The target is glycine cleavage system H protein, the lipoyl carrier of the enzyme system that breaks down glycine. The site examined here lies where a short helix meets several strands and loops, and it mixes charged, polar and hydrophobic side chains.

Target sequence: MSLPESFSYSEDHEWIDAIADSAAGATVKVGITSVATDRLGEVVFAELPQVGDSVEAGETCGEVESTKSVSDLYSPVTGTVTAVNDAVHDDYSIINNDPFGDGWLFEVEVESVGKLLTADEYAEANGV

The binder is a 117-residue nanobody, starting from: QVQLQESGGGLVQAGGSLRLSCAASGSRHIMDEMGWYRQAPGKQRELVAVIDSGGTIYADSVKGRFTISRDNAKNTVYLQMDSLRPEDTAVYYCNAIDAKKFLAEYWGQGTQVTVSS

Predicted starting complex, target first:
């Protein structure tokens, strides 16, 4: 699965659906990358932030559980959560099957971004 | 970004000892699993020893001669290698797994161990 070039990526394997320089003041979707889902295997549970919650770049905001492990979910941005993807709770496998599309986790109205990489930088760092 | 740095390799006579160290830097977490693998020329990389919270595992070829241990405060794993044999000659690689970061797997660059007869 290829990395969307219009997204930005954290070292913690989260993405936002915007270029980092244009994200402040925008609302972005947040998810985990195919690198994360390939390692995790089948996702069976996710603990996501709720609408109205504050999230802080580089800090934990939830977790993702697979048959293999429970991993921390870090926020790639600082801001306020504006939506959560209810479809994920109906079928967690959407995270595995479409991590950059229908598998998005939550939306944030962005105050600031953390350390984010372009798709090329992220791909190089992870050998993809 | 996590980096693994091995040290302690070198040339030693058969029957001698070496102690390998591998420090993990750049991690927010204590690694869930750390271990040592080795690769001799023309052979596949093979497990030597692994340590996690549940205990230790050793390859049959090194049981009783090698001891793995770790220092969680330093995020460092050690391999004490005693009664070395020429067949232990290989590049030794450190390996670590961070389950909290999506089972991220890290490898060191390797350290050469050469056992002369």

Residues are numbered sequentially along each chain, not by an antibody scheme. All structures and binding effects described here are computed, not measured. Each trial makes its swaps in the working design, the best so far, and is compared with it. The starting binder meets the target through R28 and H29 in CDR1 and positions 99 to 103 in CDR3.

## Trial 1: K100R and F102Y

Binder K100 forms a backbone hydrogen bond with target D72, while F102 lies against target H13, I32, A36, L40 and S71. The pair of swaps is expected to enhance affinity, and both are carried forward.

R100 keeps the backbone bond and adds salt bridges to target E63 and D72. Y102 retains the ring contacts and gains hydrogen bonds to target E14 and the D72 backbone. Arginine's reach and tyrosine's hydroxyl plausibly suit this acidic surface, though their contributions cannot be separated.

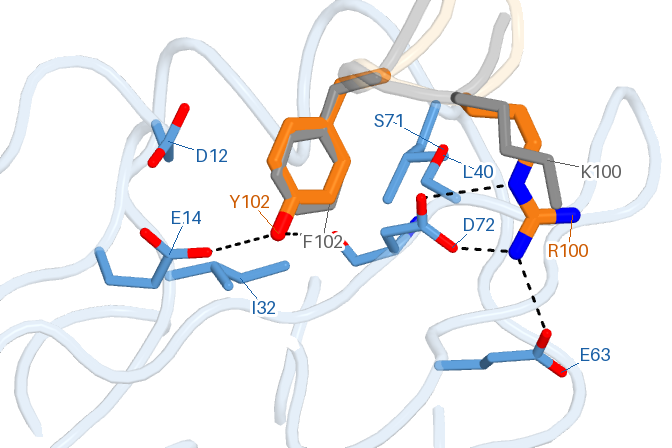
K100R and F102Y near target E14, I32, L40, E63 and D72, with old side chains gray, new ones orange and target residues blue. In every panel, a dashed line is a polar contact in that particular model; only those that persist from model to model count as bonds in the text.

## Trial 2: R28Y and R100K

In CDR1, R28 forms a salt bridge with target D12 and rests against target Y74. R100 pairs with target E63 and D72. These swaps are predicted to be harmful and are dropped.

Y28 makes no lasting contact, and K100 still touches D72 but forms no salt bridge. The lost charge pairing at either position could be responsible.

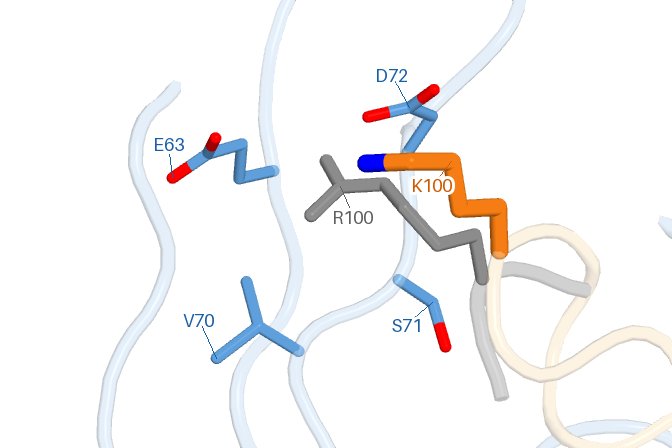
R100K beside target E63, V70, S71 and D72.

## Trial 3: R100G and Y102R

R100 bridges to target E63 and D72, and Y102 occupies the patch around target I32, A36 and L40. The combination is predicted to be severely damaging, so the working design stands.

The variant cannot be placed reliably on the target. Glycine gives up the salt bridges and may loosen CDR3, while arginine probably sits poorly among nonpolar side chains.

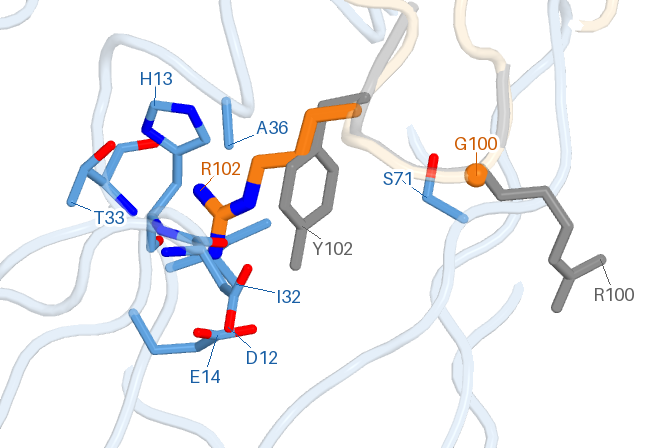
Y102R and R100G laid onto the earlier design's pose, near target H13, E14, I32, A36 and S71.

## Trial 4: R28N and Y102D

R28 pairs with target D12, and Y102 joins hydrophobic contact to a hydrogen bond with target E14. Replacing both is expected to reduce affinity sharply, and neither swap is kept.

No dependable binding geometry emerges. Asparagine cannot form a salt bridge, and aspartate would trade the ring for a negative charge near target E14 and D72.

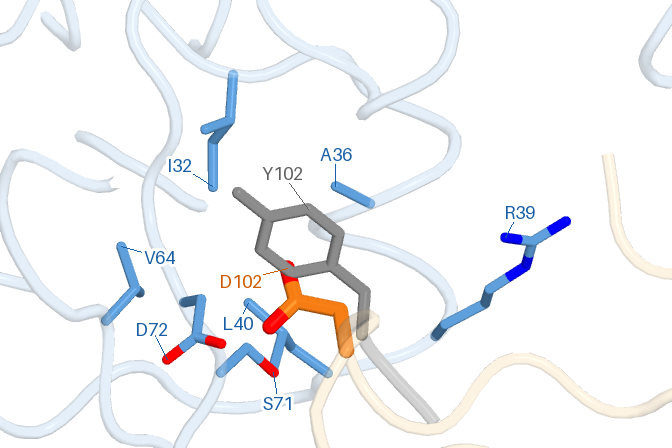
Y102D laid onto the earlier design's pose, near target I32, A36, L40 and D72.

## Trial 5: A104M

A104, in CDR3, only grazes target R39. This swap is predicted to be highly advantageous and enters the working design.

M104 reaches target H13, V35 and R39. Its long, flexible, nonpolar side chain probably covers surface beside the helix that alanine leaves open. Elsewhere, binder Q1 and A99 gain backbone-mediated hydrogen bonds to target E11 and S69, respectively, and H29 settles against target Y74, while R100 fits less closely against target D72.

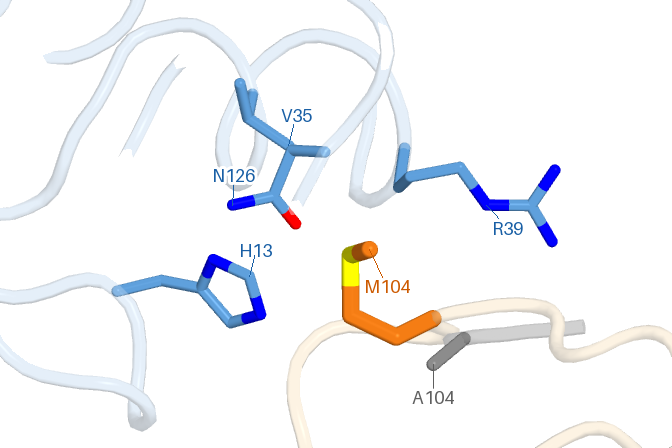
A104M beside target H13, V35, R39 and N126.

## Trial 6: L103N

L103 lies against target K68 and S69, and its backbone hydrogen-bonds to target R39. The swap is predicted to be harmless but brings no clear gain, so it is not adopted here.

N103 keeps the R39 bond and replaces nonpolar contact with a hydrogen bond to S69, while binder Y102 gains a backbone bond to target L40. The gains and losses appear to balance.

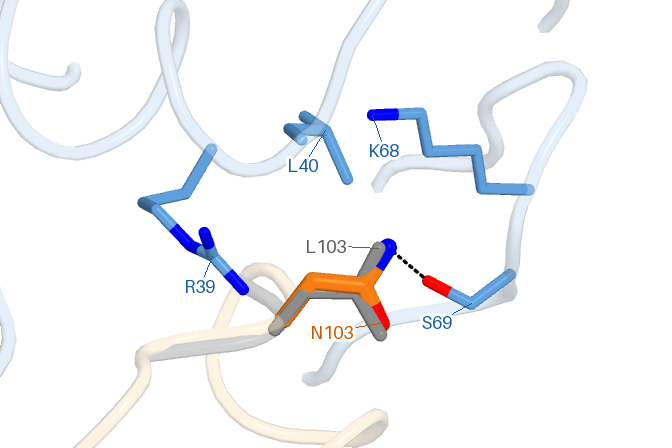
L103N beside target R39, L40, K68 and S69.

## Trial 7: K101S and L103N

K101 touches target D12 and H13 and forms a salt bridge with D12. L103 still lies against target K68 and S69. Together, the swaps are predicted to be helpful, and both join the working design.

N103 bonds as in trial 6, whereas S101 only brushes target S71. Because L103N alone made little difference, the gain seems to require K101S, at least alongside N103. The contacts do not explain it: K101's salt bridge disappears, as do the R100 bridge to target E63 and H29's close fit against target Y74.

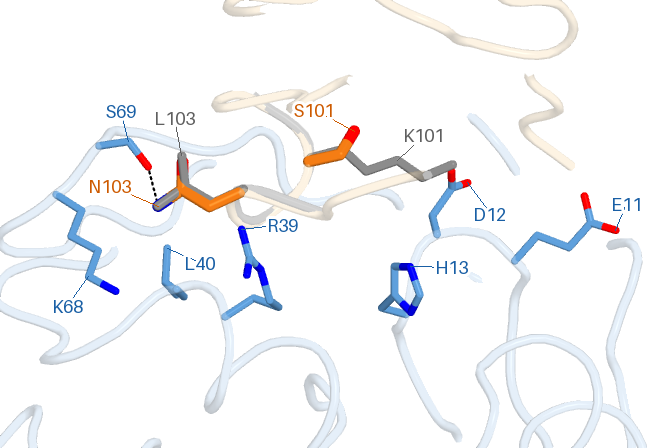
K101S and L103N near target D12, H13, R39, K68 and S69.

## Trial 8: R100K and Y102D

R100 holds target D72 through a backbone bond and a salt bridge. Y102's contacts around target I32 and L40 now include V64. A large loss of affinity is predicted, and the swaps are discarded.

The binding position becomes uncertain. R100K was present in trial 2 without this effect, whereas both variants containing Y102D show it, which casts suspicion on the aspartate.

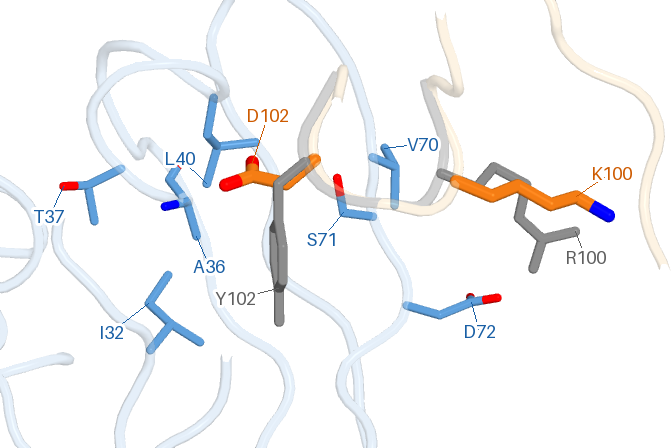
Y102D and R100K laid onto the earlier design's pose, near target I32, L40, S71 and D72.

## Trial 9: A99T

The backbone of A99 hydrogen-bonds to target S69 and S71. Threonine is predicted to be tolerated, with essentially no change, and alanine stays.

T99 keeps the bond to S71 but not the one to S69. This position appears to act through its main chain, so a slightly larger side chain adds little.

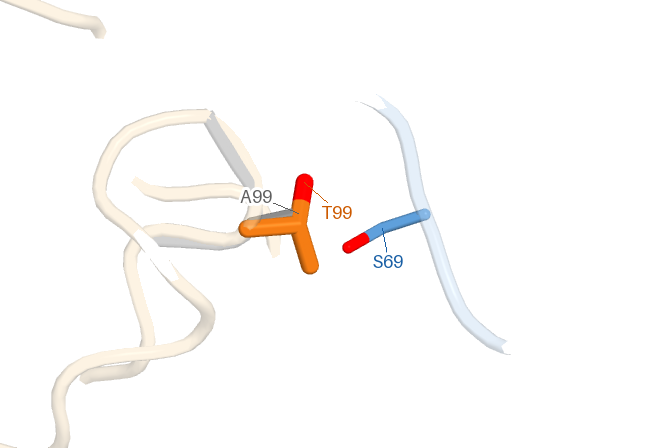
A99T beside target S69.

## Trial 10: R28L and N103H

R28 pairs with target D12, touches Y74 and bonds to the G58 backbone. N103 hydrogen-bonds to target R39 and S69. The swaps are predicted to be very harmful and are set aside.

L28 touches only target E11. H103 keeps the R39 bond but bonds to target S71 in place of S69. Losing arginine's polar network is a plausible cause, although the bulkier histidine may contribute.

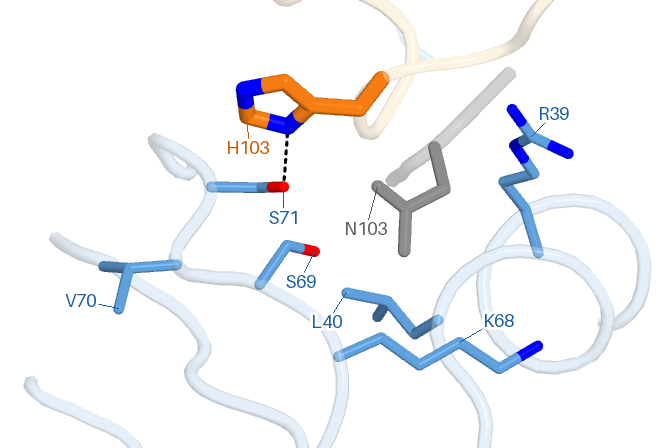
N103H beside target R39, K68, S69 and S71.

## Trial 11: Y102L

Y102 contacts target H13, I32, A36, L40, V64 and S71 and hydrogen-bonds to E14. On its own, this swap is expected to reduce affinity greatly, and tyrosine is retained.

The leucine variant has no trustworthy placement, so hydrophobicity alone seems insufficient. Since phenylalanine served in the starting design, the missing aromatic ring probably matters more than the missing hydroxyl.

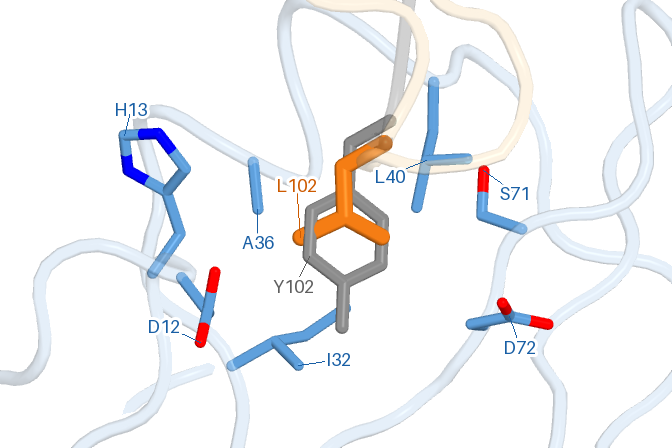
Y102L near target H13, I32, A36, L40 and S71.

## Trial 12: N103F and M104A

N103 bonds to target R39 and S69, and M104 covers target H13, V35 and R39. The pair is predicted to be strongly damaging and is not carried forward.

F103 leans against target K68 and S69 without asparagine's hydrogen bonds, and A104 again only skims R39. Binder Y102 loses its bond to target E14, although R100 regains its bridge to target E63. Undoing the swap from trial 5 probably explains much of the loss, but phenylalanine's share is unknown.

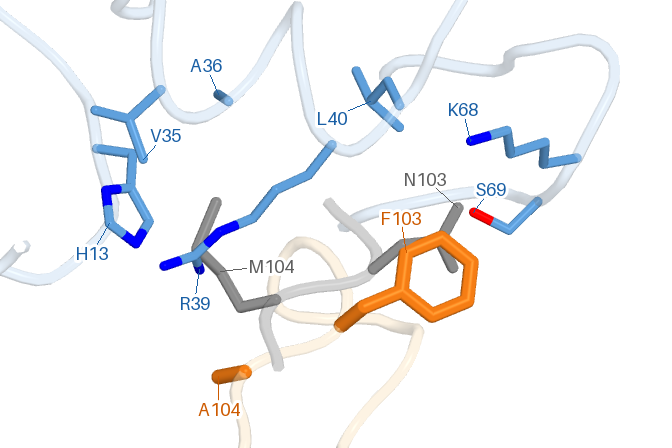
N103F and M104A near target H13, V35, R39, K68 and S69.

## Trial 13: Y102H and N103P

Y102 lies between the target's helix and strands, and N103 bonds to target R39 through its backbone. These swaps are expected to reduce affinity steeply, leaving the working design unchanged.

The modelled complex is too uncertain to give contacts. Histidine is smaller and more polar than tyrosine, and proline restricts the backbone, so either could disturb the loop's fit.

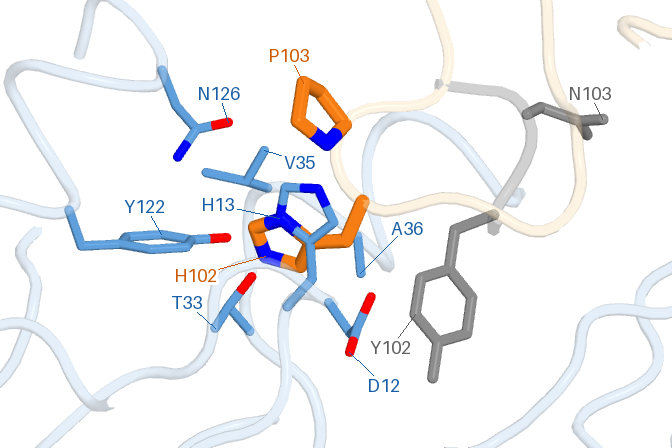
Y102H and N103P laid onto the earlier design's pose, near target D12, H13, V35 and A36.

## Trial 14: Y102A and M104D

Y102 and M104 together cover target H13 and the helix face bearing V35, A36, R39 and L40. The prediction for this pair is severely harmful, and both swaps are dropped.

No convincing arrangement on the target is found. Alanine removes the ring and aspartate puts a charge beside target V35, probably stripping away much of the hydrophobic interface.

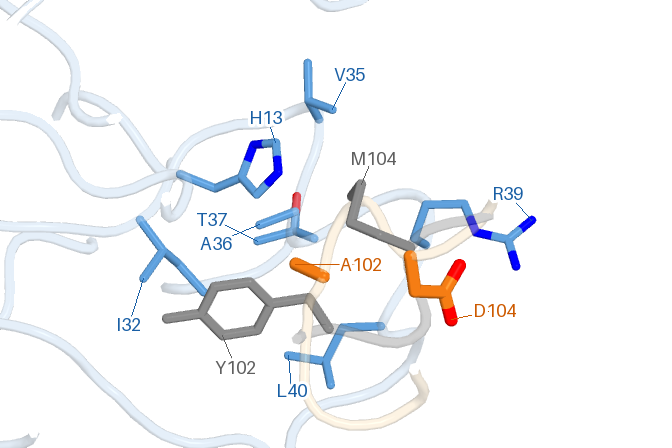
Y102A and M104D laid onto the earlier design's pose, near target H13, I32, V35, R39 and L40.

## Trial 15: R28A and R100H

R28 and R100 form salt bridges with target D12 and D72, respectively. Exchanging them is expected to reduce affinity substantially, and both arginines stay.

A28 has no stable contact, and H100 makes only backbone-mediated bonds to target S71 and D72. Binder H29, A99 and Y102 also lose contacts. As in trial 2, removing both arginines probably weakens the hold on the target's acidic residues.

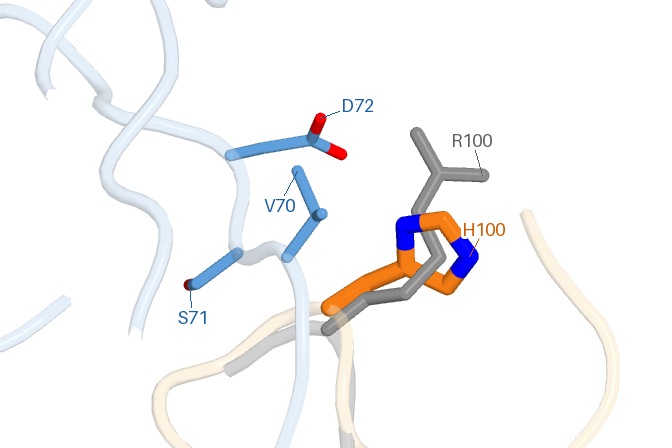
R100H beside target V70, S71 and D72.

## The overall best design

The best design comes from trial 7 and carries K100R, K101S, F102Y, L103N and A104M. It is predicted to bind far better than the start, with a confidently modelled interface.

Final sequence: QVQLQESGGGLVQAGGSLRLSCAASGSRHIMDEMGWYRQAPGKQRELVAVIDSGGTIYADSVKGRFTISRDNAKNTVYLQMDSLRPEDTAVYYCNAIDARSYNMEYWGQGTQVTVSS

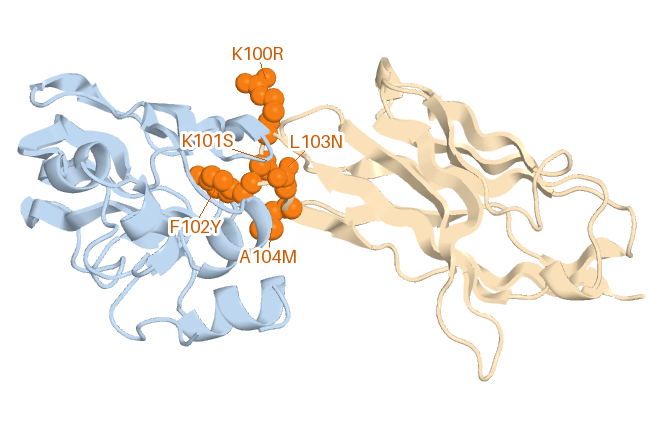
The whole final complex, with the target pale blue, the binder pale orange and side chains that differ from the start as orange spheres.

## What this target wants

The predictions favor a hydrophobic center in CDR3 surrounded by polar contacts. Position 102 suits a large aromatic side chain, with tyrosine covering target I32, A36 and L40 while reaching E14. Position 104 suits a long nonpolar side chain, with methionine against target H13, V35 and R39.

Arginines at 28 and 100 are favored opposite target D12 and D72, although neither was changed alone. Binder H29 adds hydrogen bonds to target D72 and Y74, and E105 pairs with target R39. Position 99 accepts alanine or threonine, and 103 accepts leucine or asparagine. Alongside N103, serine is preferred to lysine at 101, so not every salt bridge is worth keeping.

The predictions argue most clearly against losing the tyrosine ring at 102 to an aliphatic or charged side chain, and against shrinking 104 to alanine. Replacing the arginines, placing aspartate at 104, or putting histidine, phenylalanine or proline at 103 also fared poorly, though only in combined swaps.